# Binder substitutions against a Lactobacillus LytTR family protein

The target is a LytTR family DNA-binding domain-containing protein from an unclassified Lactobacillus.

Target sequence: MLVKFNIDPQFKPTWIAINTDKKTTKLEKMACSIKHLVNDWQIQGSRNNQIKMIPLYEITRFYTQNKYVVCEAGGQTYRIKARIYELNNSLPPNTFIQISSSEIVSLASIDSLTLTKTGCYQVNLTTGETTFTSRRYMQKLRKEFLQ

Starting minibinder: GRWELEVEVSVDALDEAVLRYLVRLFMMVFNFAANIARAGLSDEEIRRRLEAFRERLERFGARARRRTGGRFRVRSRIRRRQ

Modelled complex:
């Protein structure tokens, strides 16, 4: 099977074509998962007293700020009405990873990991921002990103 | 000129591991596409961001190939549109 993406800043809307000689149950399940990623995987956030539905693929991370959980998406920060542990339990599998008690990061937004001299990882995000794992969460991150 | 990135994925079988990497790749691609379309970038800045993303895809592909025993392979290249 061959899957091809063409990435151009002027594609709107983004689309995916799947070309196959035989339609199978596994391929149908994959197509359904992709359709959900594009169309249905979103979360409600608020900013400046306005509510927005935010696609999960736009979110770089969730974290606690001033007793609130927020997410960063498209260079903006939105308040999320959920606790970190609730997000970790409800986000689609294989899309986000918890890196500390107070922070969840998009796997798609991790550019690289840098081992610190304390033995934890610095997480370098595609935005140019950095954050850090705590010791409790670093093994899962290593397994998901490095192994 | 205009620049574009072609990402090609070869899959030998659709098992759980391969599907997991396909979903992650789609998240990476959609995240990148949304960010670059939003920014209003010059042609040269678009090219630089495409190069950086291609390098990320190369690292991702190497890991995915290792973890799937070669059943998931990624190739990408930057092309100039006329």
């Amino acid at each position: 099977m061959l899957v091809k993406f063409n990435i151009d800043p002027q594609f709107k809307p983004t689309w995916i074509a799947i070309n196959t000689d035989k339609k199978t149950t596994k391929l149908e399940k994959m197509a359904c998962s992709i359709k959900h990623l594009v169309n249905d995987w979103q979360i409600q956030g608020s900013r400046n007293n306005q509510i927005k539905m935010i696609p999960l693929y736009e979110i770089t991370r969730f974290y606690t700020q001033n007793k609130y959980v927020v997410c960063e998406a498209g260079g903006q920060t939105y308040r999320i009405k959920a606790r970190i542990y609730e997000l970790n339990n409800s986000l689609p599998p294989n899309t986000f990873i918890q890196i500390s008690s107070s922070e969840i990061v998009s796997l798609a937004s991790i550019d690289s990991l840098t081992l610190t001299k304390t033995g934890c990882y610095q997480v370098n995000l595609t935005t140019g921002e950095t954050t850090f794992t705590s010791r409790r969460y670093m093994q899962k991150l290593r397994k998901e990103f490095l192994q | 000129g205009r620049w574009e990135l072609e990402v090609e994925v070869s899959v030998d079988a659709l098992d759980e591991a391969v599907l997991r990497y396909l979903v992650r790749l789609f998240m990476m691609v959609f995240n990148f596409a949304a960010n670059i379309a939003r920014a209003g970038l010059s042609d040269e800045e678009i090219r630089r961001r495409l190069e950086a993303f291609r390098e990320r895809l190369e690292r991702f592909g190497a890991r995915a190939r290792r973890r799937t025993g070669g059943r998931f392979r990624v190739r990408s290249r930057i092309r100039r549109r006329q």

Nothing here is measured: all structures and all effects on binding are a model's predictions.

## R67->Q

What happens when R67, in the binder's second helix, becomes glutamine?

Predicted binding is unchanged, so the starting design remains the current lead. R67 hydrogen-bonds to the backbone of target Q147, which the shorter glutamine only grazes. That bond appears dispensable, as does a salt bridge from binder R81 to target D8 that also disappears.

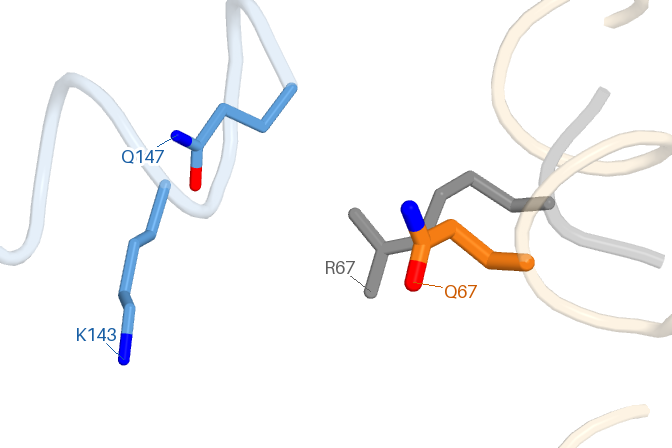
R67->Q, with the old side chain in gray, the new one in orange, and target K143 and Q147 in blue. Here and below, any dashes link polar atoms that lie close in one sampled model; the discussion ignores those that don't recur across predictions.

## E8->K

Does reversing the charge of E8, on the binder's first strand, matter?

The mutant scores level with the current lead and is set aside. E8 rests against target L2, while lysine hardly reaches it. The glutamate has no salt bridge to lose, which may explain why either charge is acceptable.

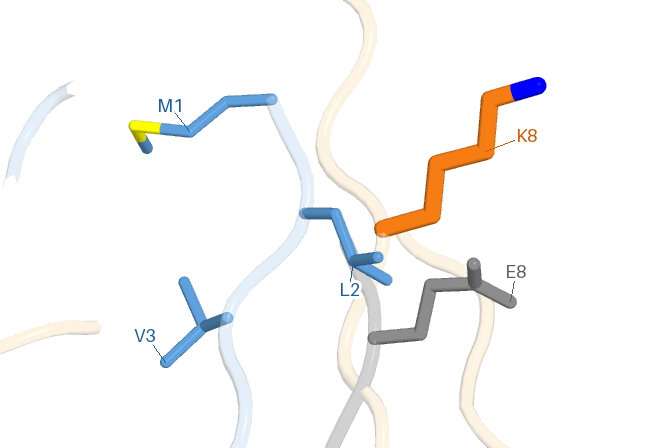
E8->K beside target M1, L2 and V3.

## L14->F

How does phenylalanine fare in place of the binder's loop residue L14?

Expected affinity stays about the same, and leucine is retained. L14 lies against target M1, K26 and M30, and the ring adds target L27. Meanwhile, binder R63 loses contact with target K143 and E144, so the broader hydrophobic contact may be offset elsewhere.

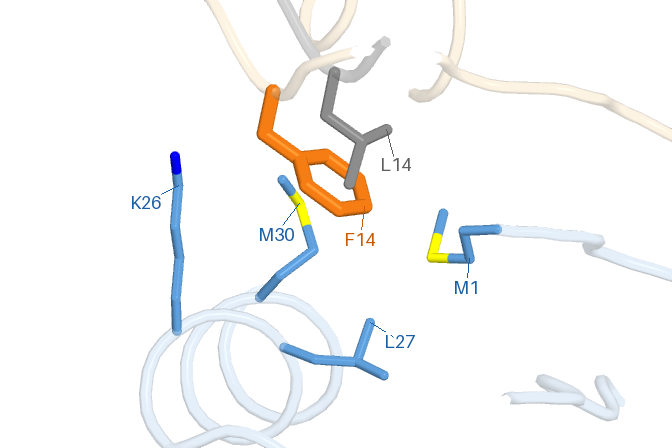
L14->F among target M1, K26, L27 and M30.

## V9->W

What follows from replacing V9, on the binder's first strand, with tryptophan?

Predicted binding holds steady, and the current lead stands. V9 contacts target V3 and pairs with it through a backbone hydrogen bond. Tryptophan covers both M1 and V3 of the target but loses that bond, suggesting a trade of strand pairing for side-chain packing.

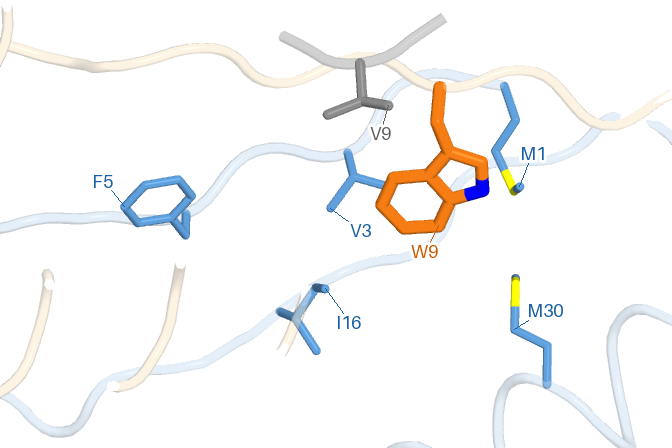
V9->W with target M1, V3, F5, I16 and M30.

## W3->N

What is the effect of exchanging the binder's first-strand W3 for a small, polar asparagine?

The two designs score alike, so W3 stays. Tryptophan only brushes target D8, and asparagine is similarly marginal near target I7 and D8. This position seems to contribute little to the interface.

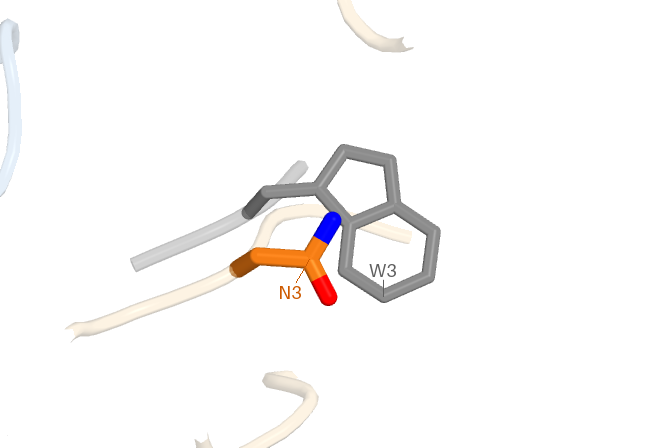
W3->N, with no target residue near enough to be drawn.

## L5->V/M27->Y/F30->L

How does the binder respond to valine at strand position 5, with tyrosine at 27 and leucine at 30 in its first helix?

Predicted binding is reduced, and the mutant is dropped. L5 packs against target I7 and pairs with its backbone, whereas V5 bonds to the backbone of target F5. Y27 keeps the methionine's contacts, adds target F96 and A108, and hydrogen-bonds to the backbone of target L56. F30 spans target T14, I16, V38 and Y57, but L30 reaches only target L37 and Y57.

Packing lost at binder positions 5 and 30 may outweigh the tyrosine's gains, although no substitution can be blamed individually.

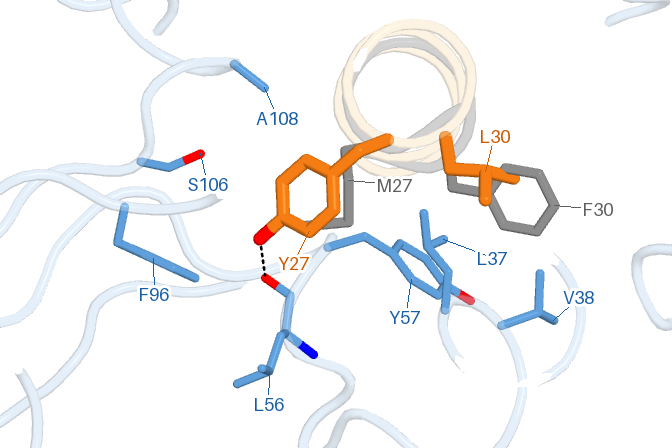
M27->Y/F30->L with target L37, V38, L56, Y57, F96, S106 and A108.

## V7->I/L19->E/R20->K

What comes of isoleucine at binder strand position 7, combined with glutamate at 19 and lysine at 20 in the first helix?

This combination is expected to enhance affinity and becomes the current lead. K20 gives up the arginine's hydrogen bond to target N94 but stays against that residue and forms a salt bridge with target E144. Binder I7 only skims target F5, with which V7 pairs and packs, and E19 lacks the leucine's steady contact with target M30.

The new charge pair is a plausible contributor, but its effect is not isolated, and the looser contacts do not explain the gain.

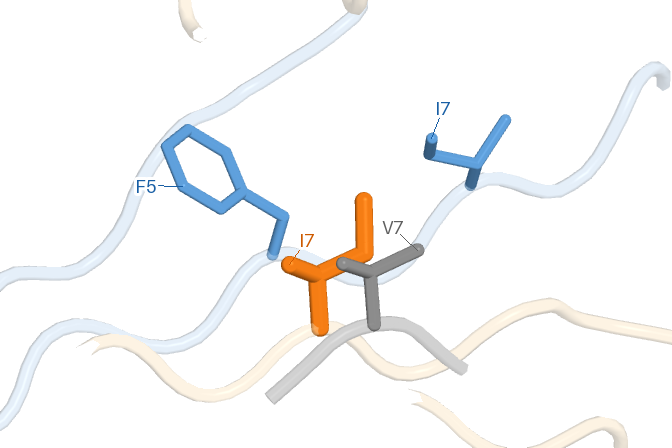
Binder V7->I beside target F5 and I7.

## I36->V

Does trimming I36 to valine in the binder's first helix make a difference?

No change in affinity is predicted, and I36 is kept. Valine touches target P9, which isoleucine does in the starting design but not steadily in the current lead. Either branched hydrophobic residue seems adequate.

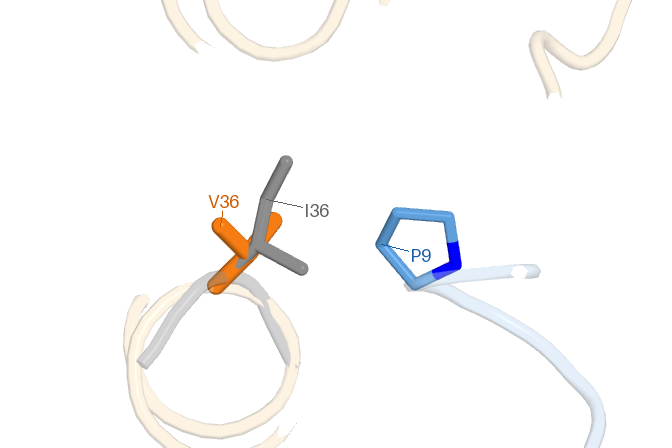
I36->V next to target P9.

## F26->T

What if the aromatic F26, in the binder's first helix, becomes threonine?

The mutant scores above the current lead and replaces it. F26 presses against target I16 and I34, while T26 contacts target F5. Other contacts shift too: binder R2 gains target F11, and binder V23 loses target W41.

One reading is that the ring crowds this hydrophobic patch and a smaller side chain lets the helix settle differently. The contacts alone do not establish the cause.

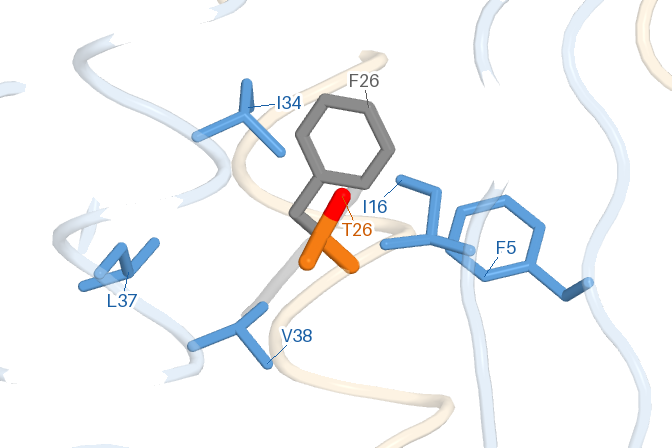
F26->T with target F5, I16, I34, L37 and V38.

## R2->M/L14->F/R63->E

Where does a binder with methionine at strand position 2, phenylalanine at loop position 14 and glutamate at second-helix position 63 stand?

It scores on a par with the current lead and is not adopted. M2 loses the arginine's salt bridge to target D8, but also its like-charge proximity to target K12. F14 keeps target K26 and M30 while losing target L27 and a hydrogen bond to K26. E63 gives up a bond to the backbone of target F145. Binder R81 now pairs with target D8, possibly compensating in part.

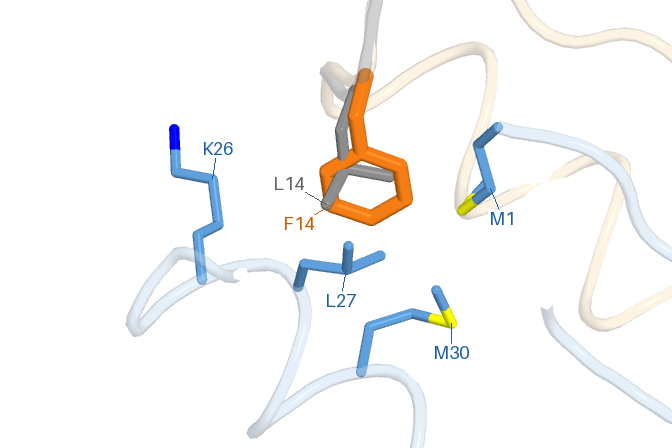
L14->F near target M1, K26, L27 and M30.

## V11->P/T26->F/G61->A

What results from proline at binder strand position 11, a return to phenylalanine at 26, and alanine at 61 in the second helix?

These substitutions are expected to reduce affinity, and none is carried forward. P11 still touches target M1 but loses the valine's backbone hydrogen bond to it, consistent with proline's lack of an amide hydrogen. F26 keeps target F5 and adds I34. Neither residue at binder position 61 steadily engages the target.

The earlier single substitution at 26 makes phenylalanine a likely contributor, and the interrupted strand pairing may add to the cost.

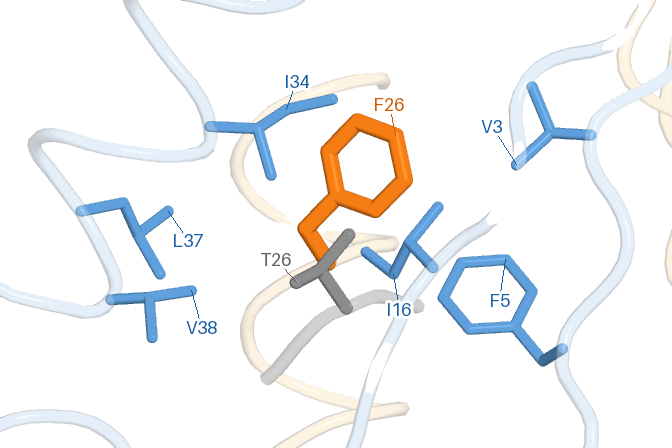
T26->F with target V3, F5, I16, I34, L37 and V38.

## I7->F

How does an aromatic ring do in place of I7 on the binder's first strand?

It scores below the current lead, so isoleucine remains. Both residues pack against target F5 and pair with its backbone. In the mutant, however, binder T26 and F30 lose contact with target F5, and F30 also loses target W15. The bulkier strand residue probably interferes with the helix's packing on the same patch.

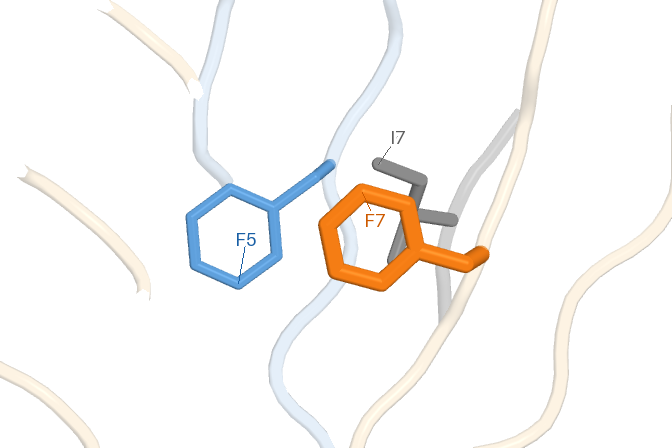
Binder I7->F beside target F5.

## L14->F/D43->E/R63->A

What happens when the binder's loop takes phenylalanine at 14 and its second helix takes glutamate at 43 and alanine at 63?

Predicted binding is essentially unchanged, leaving the current lead in place. F14 again retains only its packing with target K26 and M30. E43 loses the aspartate's hydrogen bond to target Q10, and the alanine side chain cannot replace the arginine's bond to the backbone of target F145. These polar contacts appear to count for little, perhaps because water can replace them.

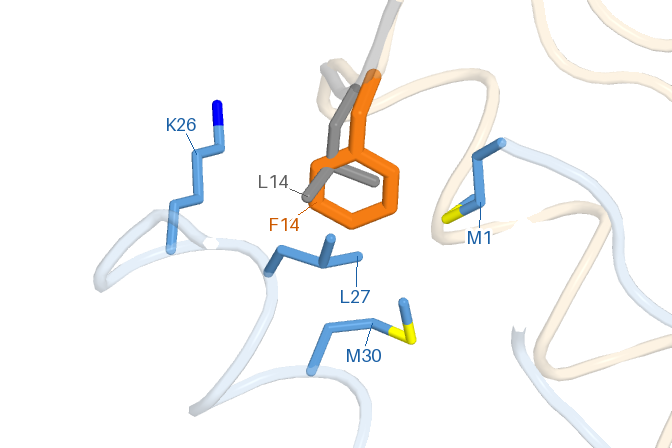
L14->F alongside target M1, K26, L27 and M30.

## F30->Y

What does adding a hydroxyl to F30, in the binder's first helix, do?

Modelled affinity is about the same, and phenylalanine stays. Tyrosine preserves packing with target F5, T14, V38 and Y57, and exchanges packing with target W15 and I16 for a hydrogen bond to the I16 backbone. That bond may just repay the lost packing and the cost of removing water from the hydroxyl.

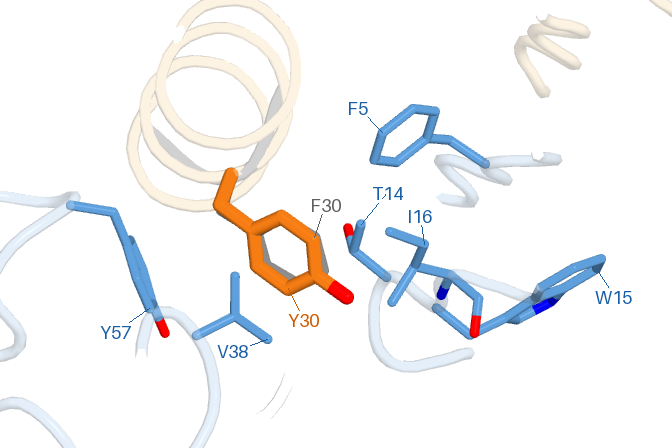
F30->Y among target F5, T14, W15, I16, V38 and Y57.

## Y21->F

And what does removing the hydroxyl from binder Y21, in the same helix, do?

The mutant roughly ties with the current lead and is not kept. Y21 hydrogen-bonds to the backbone of target Q147, while phenylalanine makes no lasting target contact. Binder R67 picks up a bond to that backbone, which may cover the loss.

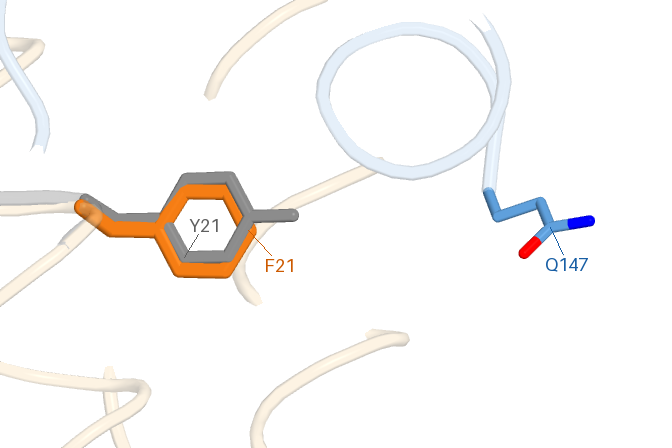
Y21->F near target Q147.

## R2->P/R24->I/I36->L

How does the binder fare with proline at strand position 2, plus isoleucine at 24 and leucine at 36 in the first helix?

There is no appreciable change in predicted binding, and the current lead is retained. P2 loses the salt bridge to target D8 and contact with target F11, but removes a positive charge near target K12. I24 keeps target L107 without the arginine's bond to the backbone of target E144, and L36 still meets target P9. New hydrogen bonds, from binder G1 to target Q10 and binder Y21 to target E144, may balance the losses.

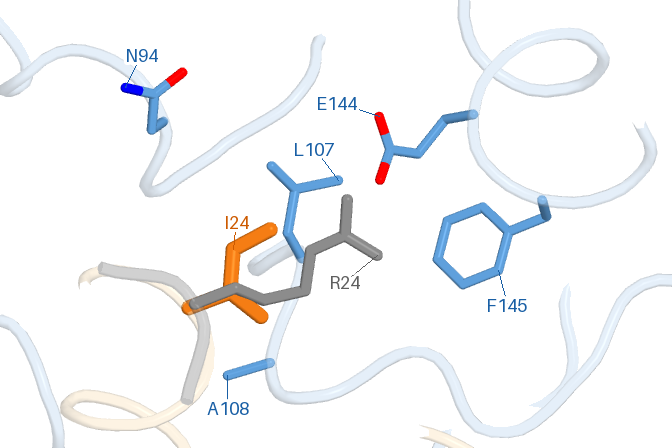
R24->I with target N94, L107, A108, E144 and F145.

## V7->I/L19->E/R20->K/F26->T

The best design overall carries these four substitutions and scores far above the starting design, with a confidently predicted interface.

Final sequence: GRWELEIEVSVDALDEAVEKYLVRLTMMVFNFAANIARAGLSDEEIRRRLEAFRERLERFGARARRRTGGRFRVRSRIRRRQ

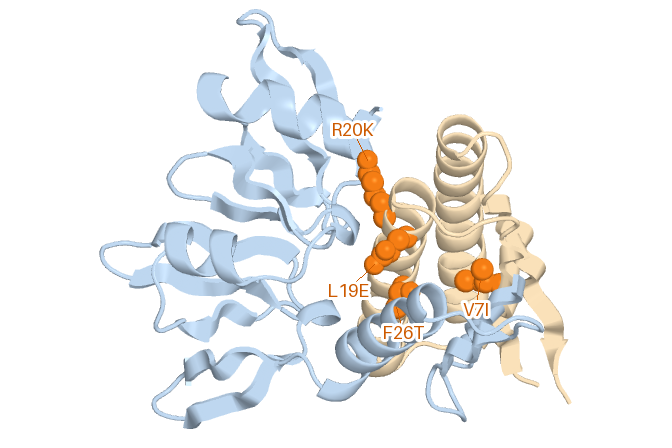
The final complex, with the target in pale blue, the binder in pale orange, and side chains that differ from the start as orange spheres.

The predictions favor a binder strand whose positions 5, 7, 9 and 11 pair with the backbones of target I7, F5, V3 and M1, respectively. All of these pairings are present in the final model. Binder position 7 suits isoleucine better than phenylalanine, and proline at 11 is suspect because it removes a pairing bond.

On the binder's first helix, they favor the smaller threonine over phenylalanine at 26, and accept either phenylalanine or tyrosine at 30 against target F5, T14, V38 and Y57. Binder M27 supplies hydrophobic packing against target L37, Y57 and F96. Binder K20, facing target E144, is favored as part of a set with binder I7 and E19.

Binder positions 2, 3, 8, 14, 21, 24, 36, 43, 63 and 67 tolerate the substitutions tried, with no predicted gain. What the predictions discourage is aromatic bulk at binder positions 7 and 26, beside target F5, and the combination L5->V/M27->Y/F30->L, which gives up packing against target I7, T14, I16 and V38.